Side-chain variants of a minibinder against the sulfur reduction protein DsrE

The target was the bacterial sulfur reduction protein DsrE, modelled with this sequence: MNESTAICRRILVLARNEPEEAMRVAAGLTIIGHELELVFMHRPLTEDEAESEHAELLELCEIVPKTTVEGMREHFTLLDSQALAALISESERVISL

The starting binder was a helical miniprotein of 93 residues: SRRLRALLNELIAVFQKMFQLMYEGDPLKASEAQFQSVEDDFQELLRKINRLIANGTEEERIVAALIRGHARLLLRDHRRAVREVREEARRNN

Predicted starting complex, target first:
């Protein structure tokens, strides 16, 4: 089956308050064939969140997260407000968690 | 881990088979054997995942449990979809 005949959406997941759930949702949407962007917002991840099994599954799914949080720029690509707005406008669906 | 990636790729493939049967094709014309084939693929995948949970490294066991969760949810969705198709088929007769 080629990608053009399946339901493949460009989906943006914004991880605001529930980063582990956001990671789980992003992995699930990738598994069913969607193209995912994941952005960590609001606050830095805790050590437990950053080292969680959900983060390992993200890596296995080859999801490379981005962030708007300055404190995380050593780990993820940092987006300013204009870059985030562009990403939102490019997405067919936005899910905020 | 190559074992985790193999399980994930298999889950993706089983879902694609389910999707083709239930959403790209006409499931009202599908055979019971086709519905059962998808069910059997999920069940075999779950057995493979359970074996890795039993015999893998600590990291493999933990991540395989997450993959198992996704597989269980998708199997539940398949079973519901099959039930709904059968109910629709009865109403159309």

The site lay mainly on helices of the target, where the nonpolar Ile31, Ile32, Leu57, Leu60 and Cys61 adjoined the polar Glu53, His54 and Glu56. The binder faced it with helices 1 and 3. All structures were computed, and every difference in binding reflects a structure prediction model's assessment of the interface rather than a measurement. Each variant was made from, and compared with, the best design up to that point, termed the reference.

1. E59R changed a helix 3 glutamate that lay against target Glu56, a residue of the same charge. The binder bearing it was predicted to engage the target far more tightly than the starting design, and became the reference. Arg59 formed a salt bridge with target Glu56 and hydrogen bonds to the target backbone at Glu51 and Ser52. Relief of the repulsion between two carboxylates probably accounted for much of the gain.

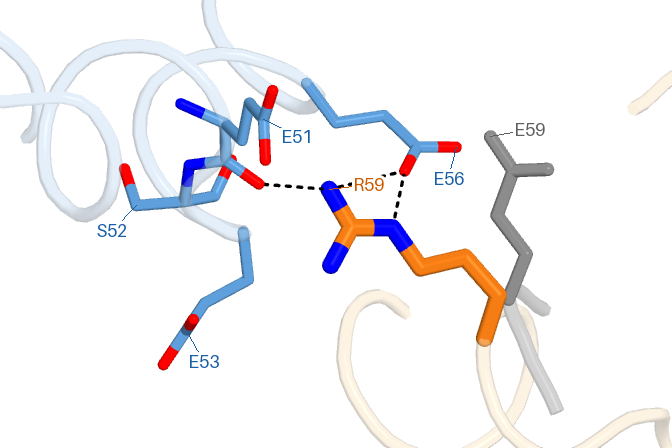
E59R, with the old side chain in gray, the new one in orange, and target Glu51, Ser52, Glu53 and Glu56 in blue. Each close-up shows one of several predicted models, with close polar atoms joined by dashes; the discussion ignores those that don't recur across predictions.

2. I67V shortened a helix 3 isoleucine that only grazed target Leu57. After this change, the binder showed a loss in predicted affinity relative to the reference, and Ile67 was kept. Valine made the same marginal contact, so the contacts did not explain the loss.

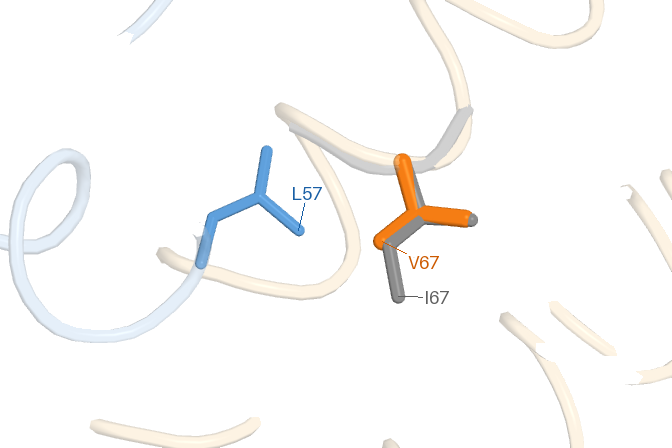
I67V beside target Leu57.

3. I62K replaced a helix 3 isoleucine that rested on target Glu53. The change was predicted to be a large improvement and was carried forward. Lys62 still lay against Glu53, without a salt bridge, and binder Val63 gained a contact with target Leu57. A flexible, positively charged side chain presumably suited this acidic surface better than a branched hydrocarbon did.

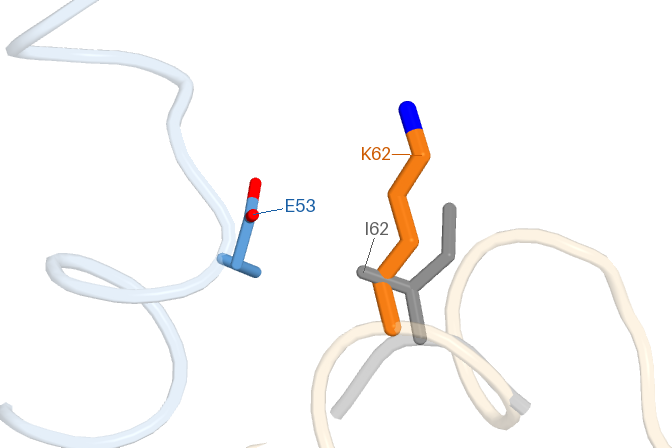
I62K beside target Glu53.

4. F15Y/F19K altered two phenylalanines in helix 1, of which Phe15 touched target Ile32 and Phe19 touched target Ile7. Introduced together, the changes improved modelled binding, and both entered the reference. Tyr15 stayed on Ile32, whereas Lys19 had no persistent partner on the target. The contacts offered no clear reason for the gain, and this variant alone could not assign it to either change.

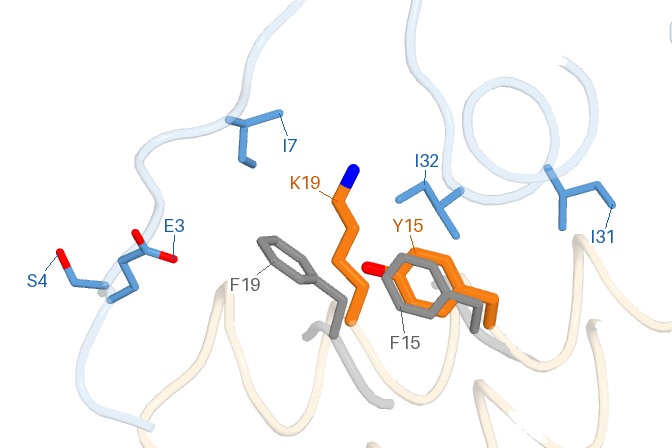
F15Y/F19K with target Glu3, Ser4, Ile7, Ile31 and Ile32.

5. L4F/I12F placed aromatic rings in helix 1, where Leu4 had met target Leu60 and Ile12 had met target Ile31. This binder was predicted to hold the target far less tightly than the reference and was set aside. Phe4 remained on Leu60, but Phe12 only skimmed target Ile31, Ile32 and Gly33. Binder Arg5 lost its packing and hydrogen bond with target Leu60, and binder Leu8 exchanged target Cys61 for Leu57. The added bulk may have unseated helix 1, although neither change was tested alone.

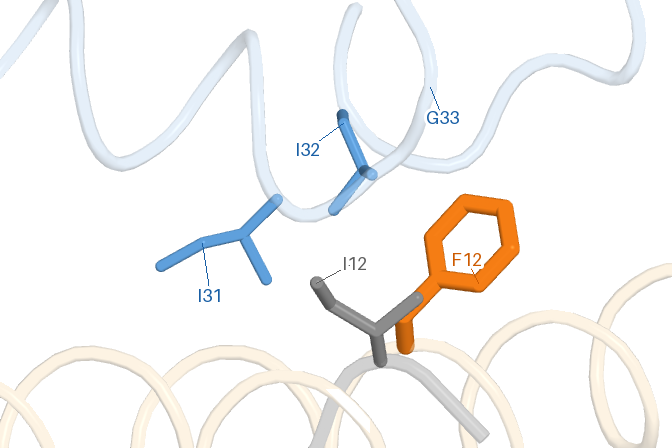
I12F with target Ile31, Ile32 and Gly33.

6. R5V removed a helix 1 arginine that lay along target Leu60 and donated a hydrogen bond to its backbone. Afterwards, computed affinity was about level with that of the reference, which retained Arg5. Val5 scarcely reached Leu60, suggesting that the arginine's contacts contributed little on balance.

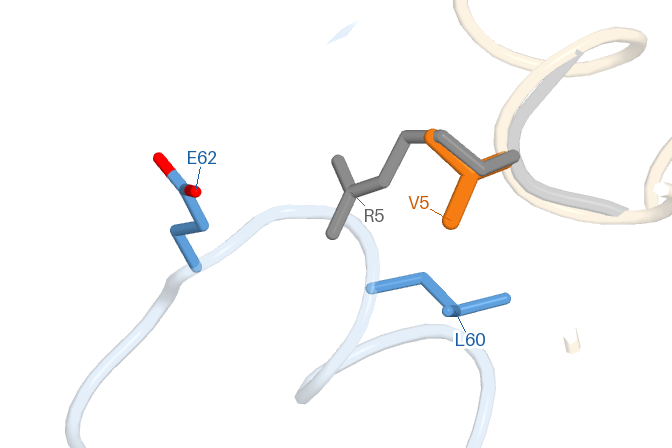
R5V with target Leu60 and Glu62.

7. H70Y enlarged a helix 3 histidine that contacted target Arg24 and Ile31. The prediction marked it as a likely setback, and His70 stayed. Tyr70 hydrogen-bonded to the backbone of target Arg24 and pressed against target Gly28, Ile31 and Leu57, while binder Ile67 lost its contact with Leu57. The longer side chain may have made its new contacts at the expense of the neighboring packing.

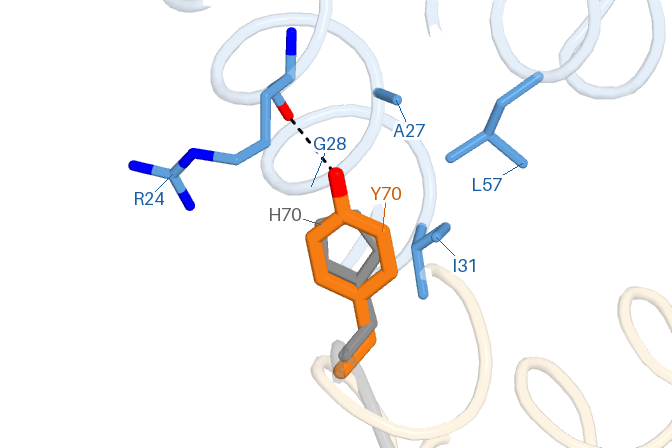
H70Y with target Arg24, Ala27, Gly28, Ile31 and Leu57.

8. E10R reversed the charge of a helix 1 residue that had no stable contact with the target. In this binder, the change was neutral for predicted binding and was not adopted. Arg10 also found no partner, which suggested that added positive charge was of little use away from the interface.

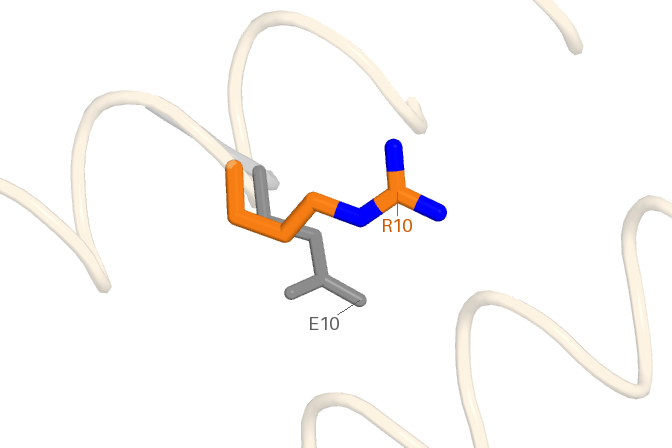
E10R, with no target residue near enough to be drawn.

9. L8W replaced a helix 1 leucine nestled among target Ile31, Leu60 and Cys61. The resulting binder was expected to engage the target far less tightly than the reference, so Leu8 was retained. Trp8 kept those partners and added target Ala27 and Leu57, while binder Tyr15 and Tyr23 reached target Ile31 and Thr5, respectively. In binder helix 3, however, Ile67 parted from target Leu57 and Leu74 from target Ile32. The indole was probably too large for this space and displaced part of the other helix.

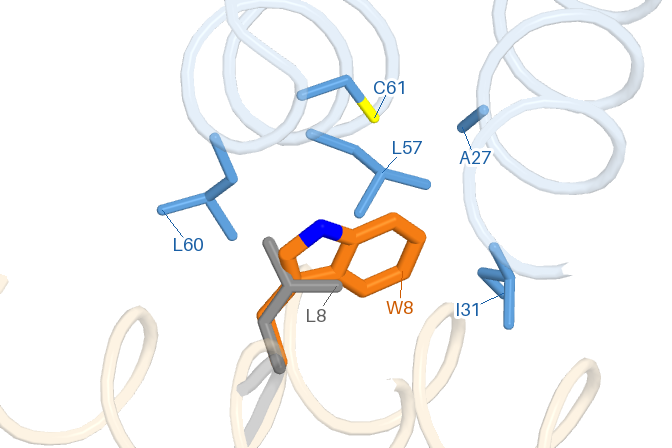
L8W with target Ala27, Ile31, Leu57, Leu60 and Cys61.

10. Y15F restored phenylalanine at the helix 1 position where tyrosine leaned on target Ile32. The binder then showed approximate parity with the reference in predicted affinity, and Tyr15 remained. Phe15 made the same contact, so the hydroxyl appeared dispensable. Because Lys19 was still present, the comparison pointed to F19K as the likely source of the gain in variant 4.

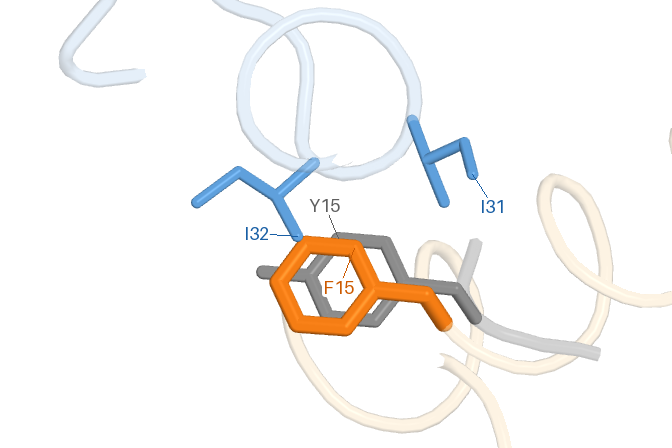
Y15F with target Ile31 and Ile32.

11. L74Y exchanged a helix 3 leucine that sat against target Ile32. The change was a likely setback for modelled binding and was dropped. Tyr74 contacted target Ile31 and Ile32 and formed a hydrogen bond to the backbone of target Gly28. These added contacts did not account for the loss; possibly a rigid ring with a polar tip fitted this nonpolar patch less well than leucine.

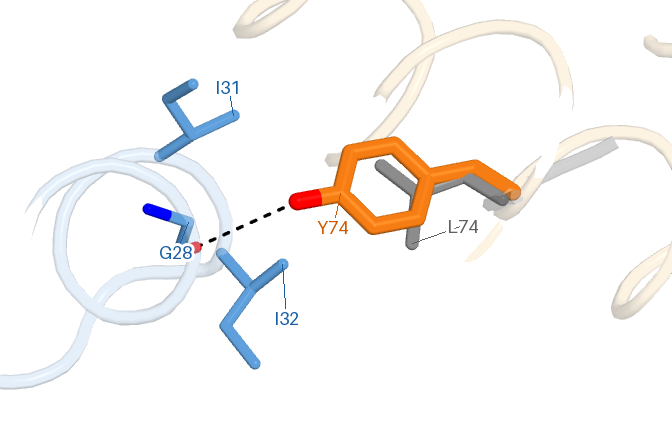
L74Y with target Gly28, Ile31 and Ile32.

12. R59M put an uncharged side chain in place of the helix 3 arginine that formed a salt bridge with target Glu56. Introduced into the reference, it was neutral for computed binding, and Arg59 was kept. Met59 lay against target Glu53 and Glu56 with no ion pair. The gain in variant 1 therefore seemed to owe more to removing the glutamate than to forming the bridge, although the methionine's packing may have offered some compensation.

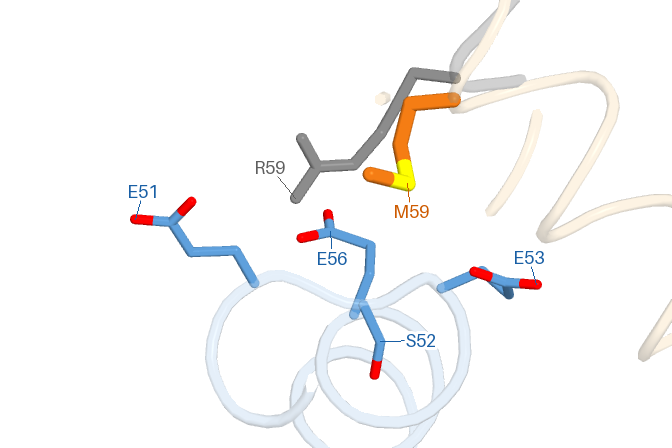
R59M with target Glu51, Ser52, Glu53 and Glu56.

13. K62R preserved the charge of the helix 3 lysine that adjoined target Glu53. The binder bearing it was predicted to bind about as tightly as the reference, which kept Lys62. Arg62 maintained the contact and added a salt bridge to Glu53. Either basic residue apparently served here, and a defined ion pair brought no evident benefit, as is common where water competes for charged groups.

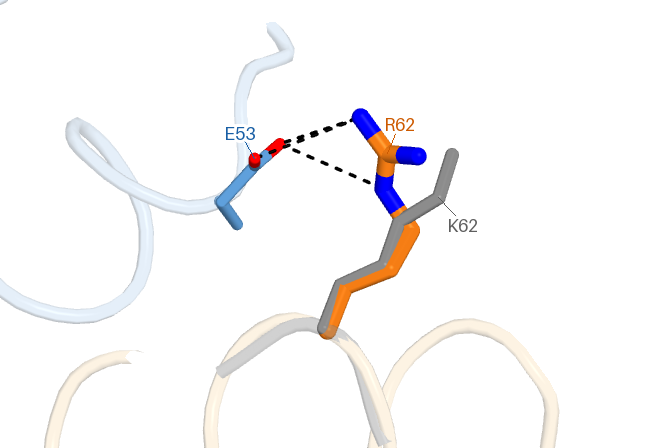
K62R beside target Glu53.

14. R80L substituted leucine for a helix 3 arginine that made no consistent contact with the target. After the change, modelled affinity was essentially unaltered, and the reference stood. Leu80 likewise formed no lasting contact, so the position probably lay outside the working interface.

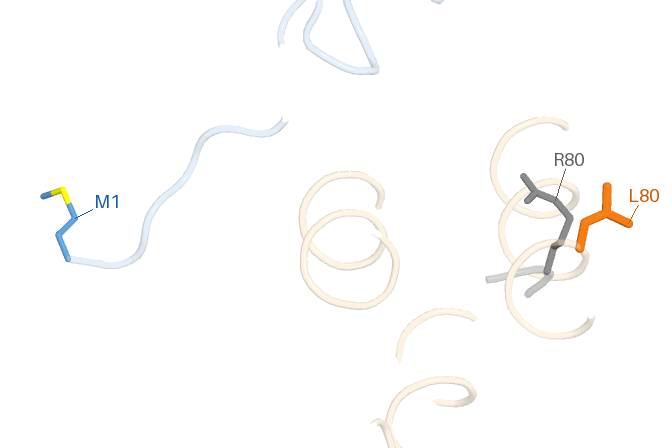
R80L with target Met1.

15. L8V/V63L shortened one side chain and lengthened another. Leu8 in helix 1 had touched target Ile31, Leu60 and Cys61, and Val63 in helix 3 had touched target Glu53, Glu56 and Leu57. The pair was predicted to be a setback and was not carried forward. Leu63 added target Leu60 to its partners, but Val8 retained only Leu60. Binder Leu4 and Ile67 also lost target Leu60 and Leu57, respectively. The extra volume at position 63 plausibly failed to replace that removed at position 8, though the two effects were not separated.

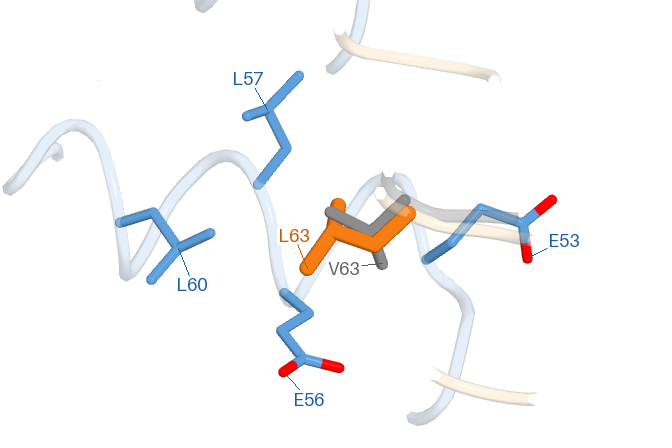
V63L with target Glu53, Glu56, Leu57 and Leu60.

16. R59K/L66K introduced two lysines into helix 3, where Arg59 had paired with target Glu56 and Leu66 had covered target Glu53, His54 and Leu57. Together they were a large setback for predicted binding, and neither was kept. Lys59 lost Glu56 and instead hydrogen-bonded to the backbone of target Glu51, while Lys66 kept Glu53 and His54 but lost Leu57. Since variant 12 had tolerated losing the salt bridge, poorer nonpolar packing at position 66 was a plausible cause, but neither lysine was examined alone.

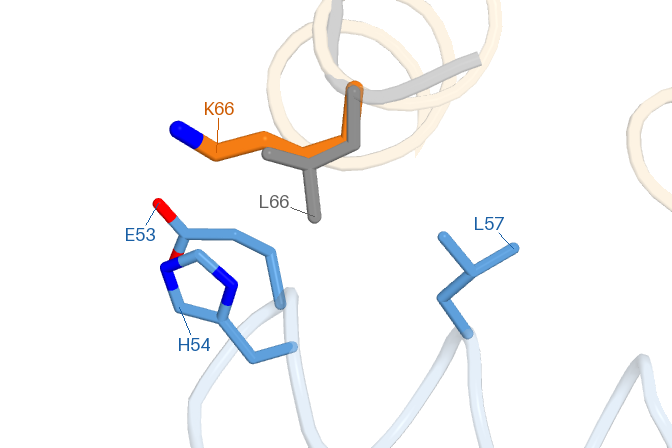
L66K with target Glu53, His54 and Leu57.

17. A89L enlarged an alanine near the end of helix 3 that had no regular partner on the target. This binder was expected to engage the target about as tightly as the reference, and Ala89 was left in place. Leu89 made no sustained contact either, presumably because it lay too far from the site.

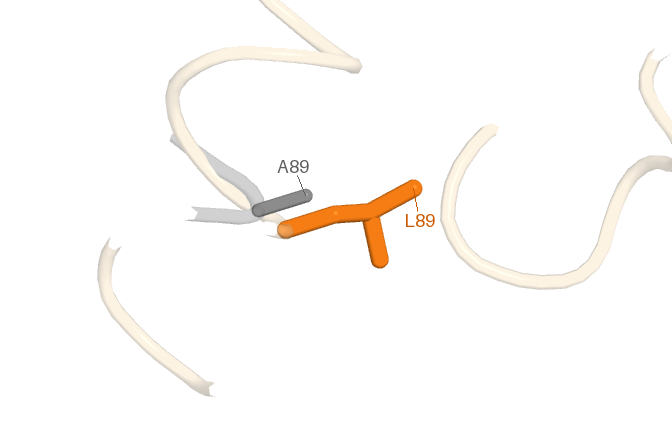
A89L, with no target residue near enough to be drawn.

The best design overall was variant 4, which carried F15Y/F19K/E59R/I62K relative to the start. It was predicted to bind far better than the starting design, and its interface was modelled with confidence. Its sequence was: SRRLRALLNELIAVYQKMKQLMYEGDPLKASEAQFQSVEDDFQELLRKINRLIANGTERERKVAALIRGHARLLLRDHRRAVREVREEARRNN

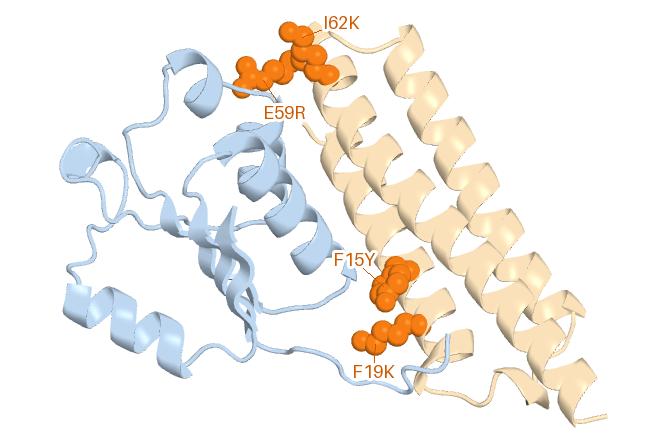
The final complex, with the target in pale blue, the binder in pale orange and the side chains that differ from the start as orange spheres.

Overall, the predictions favored a binder that matched two kinds of surface. Opposite the acidic target residues Glu53 and Glu56, they preferred arginine or methionine to glutamate at binder position 59, and lysine or arginine to isoleucine at position 62. Avoiding like charges appeared to matter more than forming any particular salt bridge. Lysine also seemed preferable to phenylalanine at binder position 19, for reasons the contacts left open.

Over the nonpolar target residues Ile31, Ile32, Leu57, Leu60 and Cys61, the predictions favored mostly aliphatic side chains of moderate size. This part of the interface was carried by binder Leu4, Leu8, Ile12 and the unvaried Leu11 in helix 1, and by Val63, Leu66, Ile67, His70 and Leu74 in helix 3, with either tyrosine or phenylalanine at position 15. Binder positions 5, 10, 80 and 89 tolerated the changes tried. The predictions disfavored large aromatic residues at positions 8, 70 and 74, even when these added contacts, as well as valine at position 67 and the combinations L4F/I12F, L8V/V63L and R59K/L66K.